A nanobody against Litorilituus acylphosphatase

The binder covers a largely helical face of acylphosphatase from Litorilituus, together with an adjoining loop and the neighbouring strands. This surface mixes hydrophobic side chains with charged and polar ones. All structures and outcomes described here are computed, and none comes from an experiment.

The target sequence is: MTTKQIKAIVSGKVQRVWFRANTQKKAIELGLTGQAINLANGNVEVIACGEQADIEQLIAWLHIGSEKAVVDKVEVEELESVATFTDFTTG

The starting nanobody is: QVQLQESGGGVVGPGGSLRLACAFSGRISSSDTVAWFRQTPGEERDFVAAIQWGSGSASYGDFVEGRFTITRDNAKNTVNLQMNFLKPEDTADYYCAAFLVRNFQLISQYWGQGTQVTVSS

In silico complex, binder last:
């Protein structure tokens, strides 16, 4: 059993469309911890920690997004240092 | 390779029901997601519902307001969208799509050709 951590940069129409809130809801349903943060350039940064299969389900969902989101690209990097998160937050 | 085909669209009166089906060929794994979207001419595609193949976890767009239910059927290789209490605003082309992820990367995205739903007043 190996905990993984990824960082995803999501680009498109992904701010002001409830994308972070919907990502949080999905991540909690998957048992993931981490965060979804609006970046100044209009992208959203998602950090997700947990089992690989659960993270991969979140990644598939990030390509879908919230109701009005238009997701152009999801760039994923696996992180080697595992930061500790106790919940999944937005910022 | 995955191929998707929608069916079940049609014309109904307000308050009516339709059941859409998305039949697919090829392999969907536990980490993959199948979703429904809708689109009216000249507008962006709206997310309707998604189901994660492994867990069966479902997500819905806010406009659904509890009226639609997405389910999967492994034996028939289908994903279904039960649509109840339909409103004229639900009139659109409905598309199913599959998002295949491996090793943290989207490796494939497949789309059906769409099925029209018309709710006439």
């Amino acid at each position: 059993m190996t905990t993984k951590q990824i960082k995803a940069i999501v680009s498109g129409k992904v701010q002001r469309v409830w994308f972070r809130a919907n990502t949080q809801k999905k991540a909690i349903e998957l048992g993931l911890t981490g965060q979804a943060i609006n970046l100044a350039n209009g992208n959203v940064e998602v950090i997700a920690c947990g089992e690989q299969a659960d993270i991969e389900q979140l990644i598939a969902w990030l390509h879908i997004g919230s109701e009005k989101a238009v997701v152009d690209k999801v760039e994923v990097e696996e992180l080697e240092s595992v930061a500790t998160f106790t919940d999944f937050t937005t910022g | 390779q995955v191929q998707l085909q929608e069916s079940g669209g049609g014309v109904v009166g307000p308050g009516g029901s339709l059941r859409l089906a998305c039949a697919f060929s090829g392999r969907i794994s536990s980490s993959d997601t199948v979703a429904w979207f809708r689109q009216t001419p000249g507008e962006e595609r709206d997310f309707v519902a998604a189901i994660q193949w492994g867990s069966g976890s479902a997500s819905y767009g806010d406009f659904v307001e509890g009226r639609f239910t997405i389910t999967r059927d492994n034996a028939k290789n289908t994903v279904n969208l039960q649509m109840n209490f339909l409103k004229p605003e639900d009139t659109a082309d409905y598309y199913c799509a599959a998002f295949l992820v491996r090793n943290f990367q989207l490796i494939s995205q497949y789309w059906g050709q769409g099925t029209q739903v018309t709710v006439s007043s």

Residues are numbered sequentially along each chain, not by an antibody scheme. Initially, the binder's CDR3 lies along the target helix carrying E56, I59, A60, H63 and I64. CDR2 meets target K26, E29 and Q57, while the framework reaches target I64 and E67. Each design is made from, and compared with, the best design so far.

The CDR3 mutation N103R ranks far lower. The original residue hydrogen-bonds to target E56 through its backbone, and with arginine there is no reliable pose. A positive charge might seem to suit a nearby glutamate, but the long side chain may disturb the loop that presents this bond.

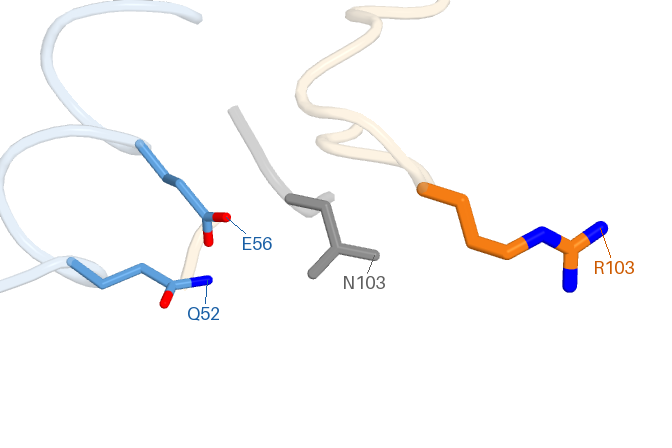
N103R overlaid on the earlier pose near target Q52 and E56, with the old side chain gray, the new one orange and target residues blue. Each close-up shows one of several predicted models, with close polar atoms joined by dashes; a bond that most other predictions lack is treated as absent in the text.

In CDR2, Q52R brings a predicted loss. The glutamine rests against target K26 and Q57 and bonds to the Q57 backbone. Arginine still engages Q57 but leaves K26, and binder S55 and S57 lose their hydrogen bonds. A long cation is probably ill suited beside the target's lysine.

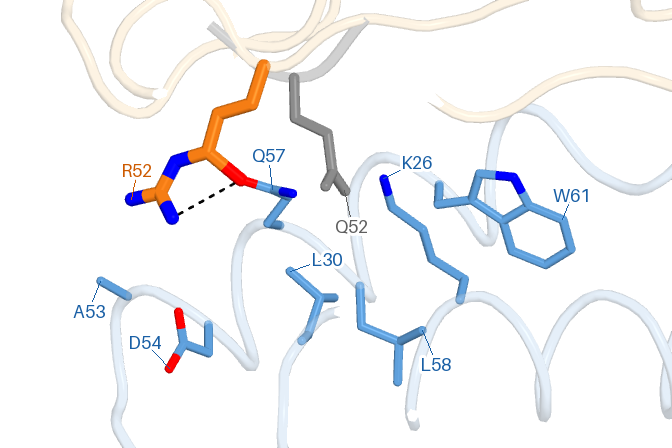
Q52R with target residues including K26, Q57 and W61.

Q52D leaves predicted affinity about the same. Aspartate forms a salt bridge with target K26 and stays against Q57, which gains a bond from the backbone of binder S30. However, the position's own bond to Q57 disappears, as does that from binder S57 to K26, so the changes may cancel.

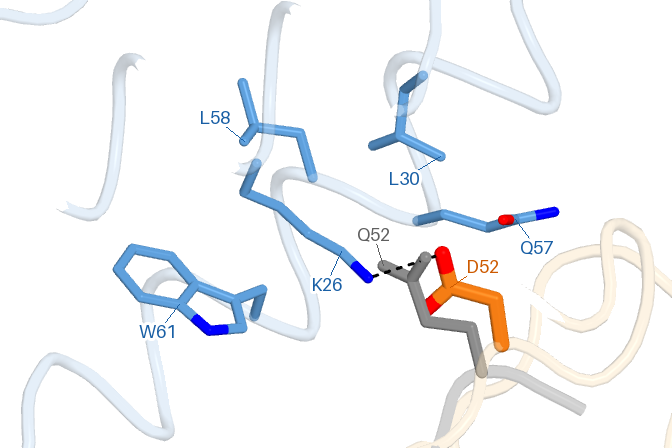
Q52D with target residues including K26 and Q57.

Together, F104Y and L106V in CDR3 rank lower. Tyrosine keeps the phenylalanine's contacts with target K4, I6, Q52, I55, E56, I59 and E78, and valine still touches H63. Elsewhere, contact with target W61 appears, but some CDR2 hydrogen bonds vanish and binder V101 leaves target I59. Either mutation could be responsible.

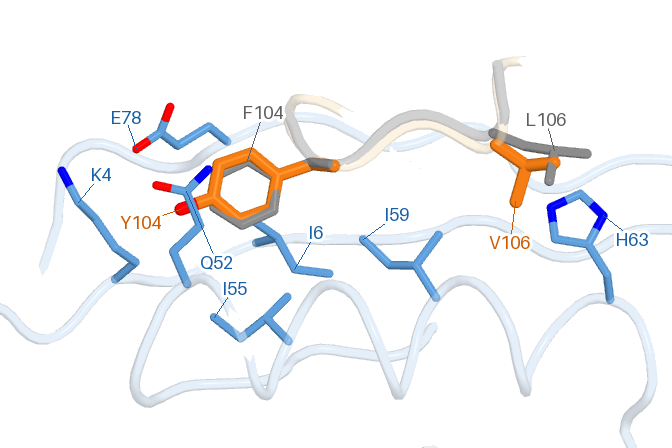
F104Y and L106V with target residues including I6, I55, I59 and H63.

Combining A35V in CDR1 with R102W in CDR3 is predicted to be damaging. Valine turns a marginal contact with target I64 into a closer one, while tryptophan, like arginine, only grazes E56. CDR2 loses hydrogen bonds to target Q57 and K26, perhaps because added bulk at either position shifts the binder.

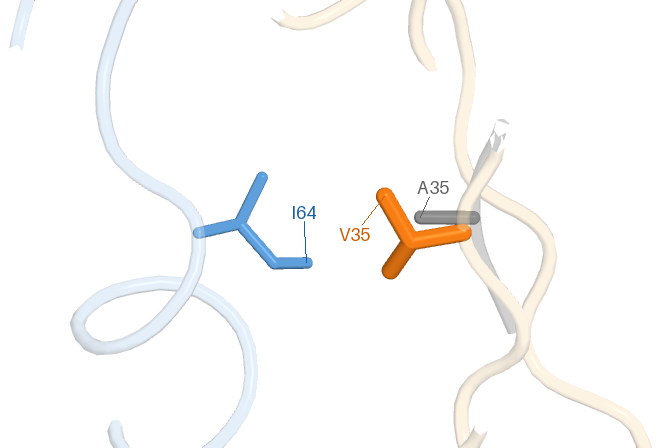
A35V beside target I64.

F104S causes a large predicted loss, and the complex can no longer be modelled with confidence. The phenylalanine sits between the target's helix and strands, against I6, I55 and I59. A small, polar serine would presumably leave this hydrophobic pocket empty.

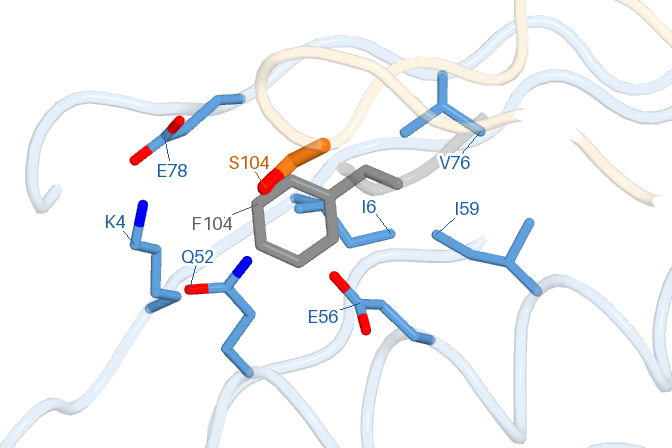
F104S with target residues including I6, I59 and V76.

With V101K in CDR3, predicted affinity is much lower. Valine lies against target E56, I59 and A60, whereas the lysine design has no dependable pose. Although a glutamate is close, the site probably has too little room for a long, charged side chain.

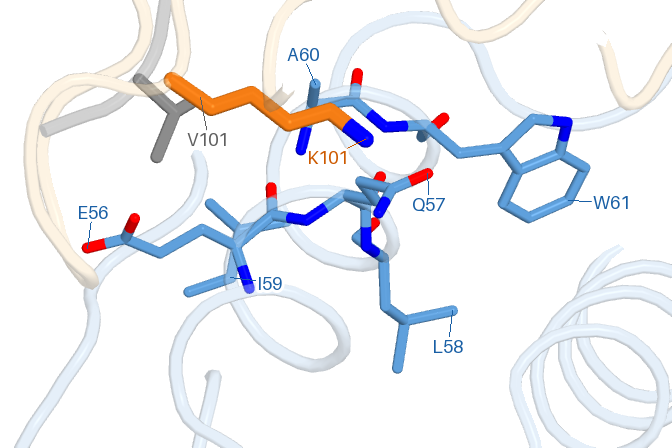
V101K overlaid on the earlier pose near target E56, I59 and A60.

A58T in CDR2 and F99Y in CDR3 are predicted to be tolerated together, with no clear change in rank. Binder position 58 remains at the fringe of target K26 and E29. Tyrosine covers target H63 and I64 as phenylalanine does, consistent with their shared aromatic ring.

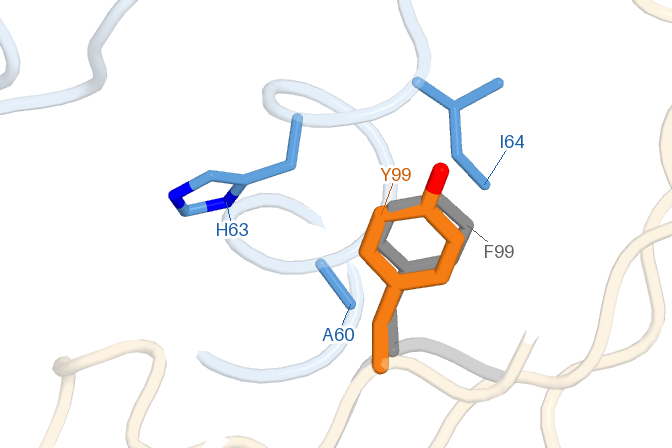
F99Y with target A60, H63 and I64.

Pairing F99Y with the CDR1 mutation D32F yields a predicted gain, and this becomes the best design so far. Binder position 32 has no lasting target contact before or after, and position 99 keeps H63 and I64. CDR2 even loses hydrogen bonds to target Q57 and K26, so the contacts do not explain the gain.

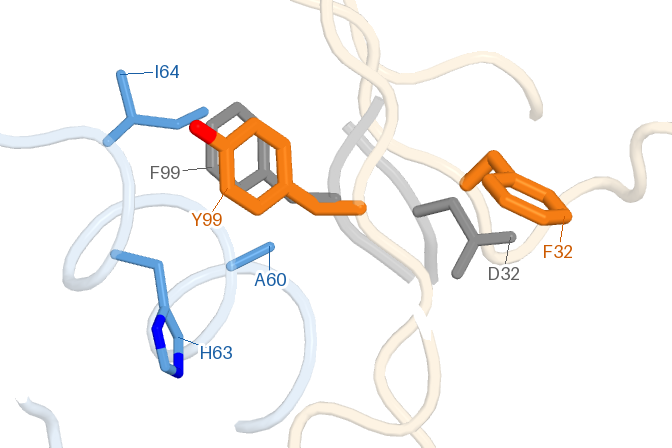
F99Y and D32F, with target A60, H63 and I64.

R102F makes little difference to the ranking. Both side chains only brush target E56, which suggests that the arginine's charge contributes little to the interface.

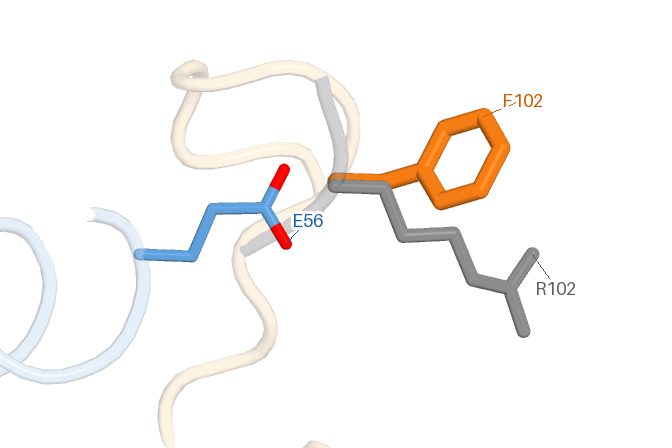
R102F near target E56.

The F104V design ranks far lower and has no trustworthy pose. Valine is hydrophobic, but probably too short to replace the ring against target I6, I55 and I59. Taken with the serine result, this suggests that the pocket requires size as well as nonpolar character.

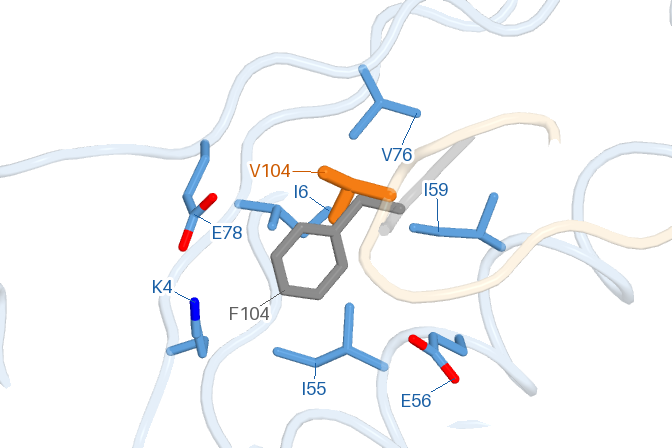
F104V with target residues including I6, I55 and I59.

Q52N is predicted to be advantageous and is carried forward with D32F and F99Y. Asparagine touches target Q57 as glutamine does, while binder S55 and S57 regain their hydrogen bonds to target Q57 and K26. The shorter amide may let CDR2 settle closer, although binder D46 now approaches the like-charged target E67.

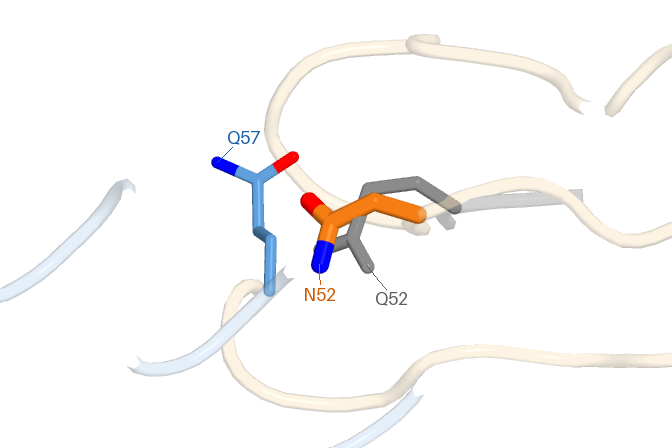
Q52N beside target Q57.

Predicted affinity falls sharply when V101Y and L106T are combined, and the pose becomes uncertain. Tyrosine may crowd the valine's site against target E56, I59 and A60, while threonine offers H63 less nonpolar surface than leucine. The two effects cannot be separated.

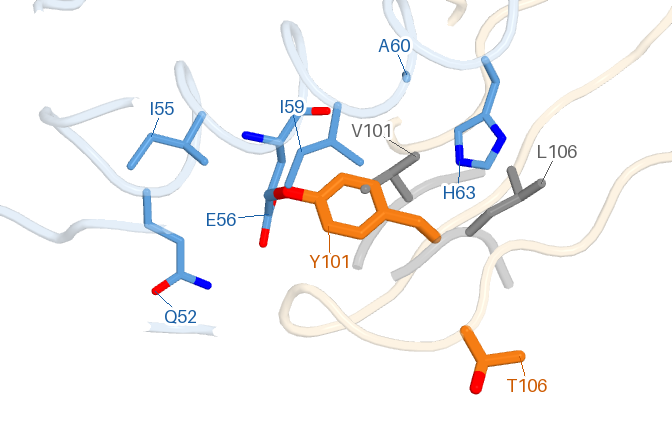
V101Y and L106T with target residues including E56, I59, A60 and H63.

S59I in CDR2 ranks lower. Serine hydrogen-bonds to target K26, whereas isoleucine lies against K26, E29, L30 and W61. New contacts include a salt bridge from binder D62 to target K25, but binder S55 and S57 lose their earlier bonds and A35 leaves target I64. The extra packing apparently does not compensate.

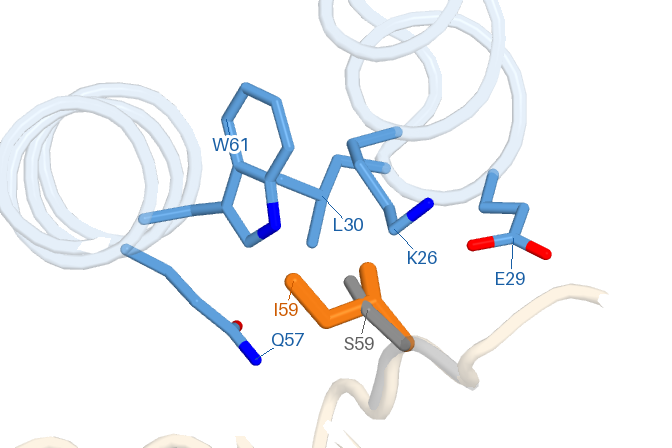
S59I, with the old binder overlaid on the new pose, near target K26, E29, L30 and W61.

I28L in CDR1 together with A58T gives neither a predicted gain nor a loss. Binder position 28 stays clear of the target, and position 58 still only skims K26 and E29, as might be expected of modest changes at the periphery.

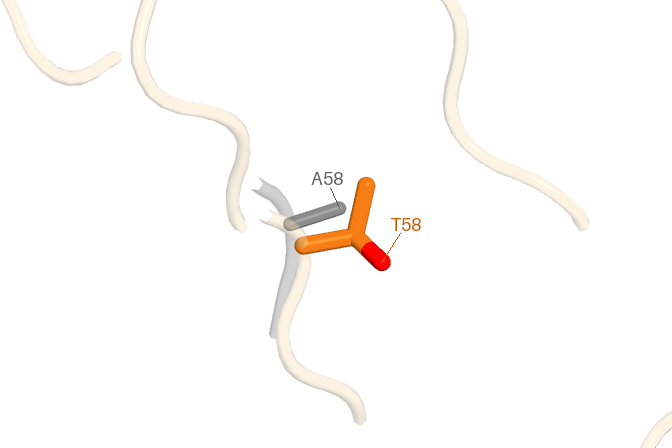
A58T, with no target residue close enough to be drawn.

The CDR2 mutation S55G leaves the ranking essentially unchanged. Glycine gives up the serine's hydrogen bond to target Q57, and the bond from binder S57 to target K26 also goes. These bonds therefore seem dispensable, perhaps because water can replace them.

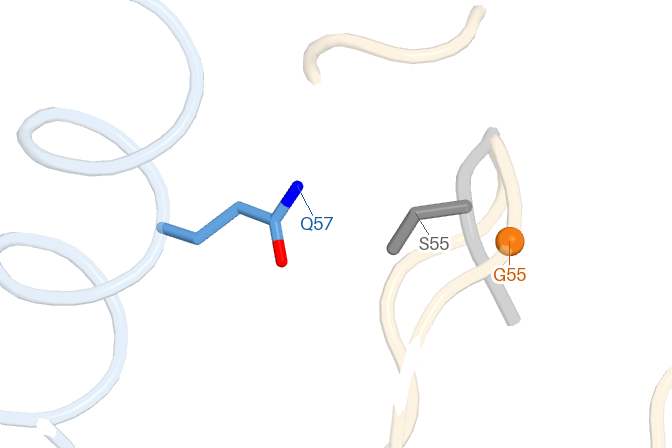
S55G near target Q57.

A58T combined with the reversion Y99F ranks about the same. Threonine remains marginal, and phenylalanine keeps target I64 while losing H63. The tyrosine hydroxyl thus appears unimportant, which hints that D32F drives the earlier paired gain, although it is never tested alone.

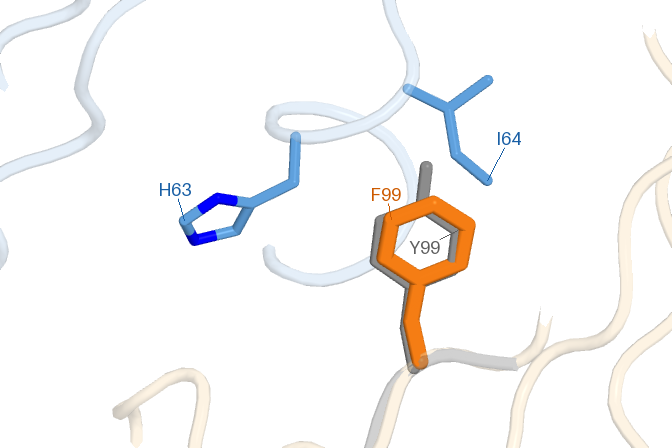
Y99F with target H63 and I64.

T33L in CDR1 ranks higher and is kept. Leucine, like threonine, rests on target A60. Binder F47 and S59 gain contact with target W61, and F47 with E67, while binder A35 and N52 leave target I64 and Q57. Binder D46 also moves away from target E67. The larger nonpolar side chain may reseat the binder more favorably on the helix.

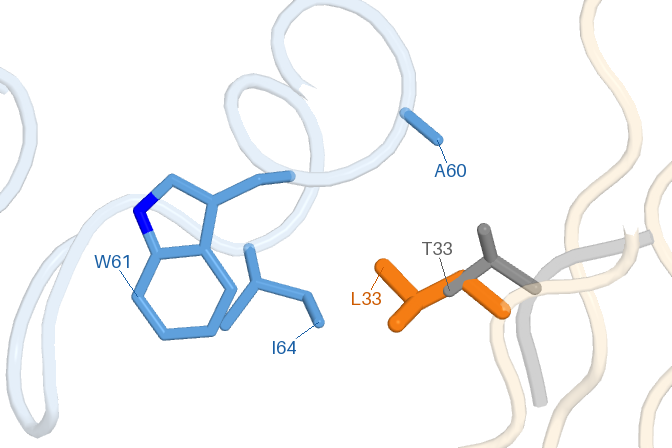
T33L with target A60, W61 and I64.

The best design overall carries D32F, T33L, Q52N and F99Y, and ranks far higher than the starting nanobody. In its confidently modelled interface, the framework also extends along the target loop, where binder E44 touches V70 and binder D46 forms a salt bridge with K68.

Its sequence is: QVQLQESGGGVVGPGGSLRLACAFSGRISSSFLVAWFRQTPGEERDFVAAINWGSGSASYGDFVEGRFTITRDNAKNTVNLQMNFLKPEDTADYYCAAYLVRNFQLISQYWGQGTQVTVSS

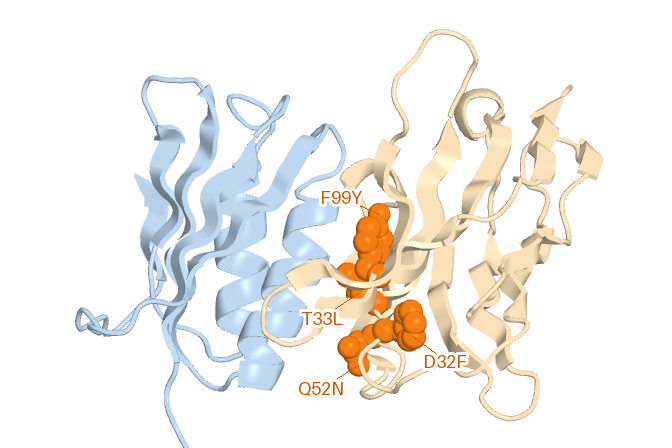
The whole final complex, with the target pale blue, the binder pale orange and side chains that differ from the start as orange spheres.

Against this target, the predictions favor a binder anchored by CDR3. They favor phenylalanine at binder position 104, in the pocket lined by target I6, I55 and I59, with a compact valine at 101 and asparagine retained at 103 beside target E56. Either phenylalanine or tyrosine serves at 99 over target I64. Binder L106 covers target H63, and both designs that replace it rank lower, though each has another mutation. Framework F47 and F63 complete the modelled interface around target W61, I64 and E67.

Outside CDR3, the predictions favor leucine at binder position 33 against target A60, a short amide at 52, serine at 59 beside target K26 and, less certainly, phenylalanine at 32. Binder positions 28, 55, 58 and 102 appear more permissive. They disfavor small residues at 104, long positive side chains at 52, 101 and 103, and isoleucine at 59.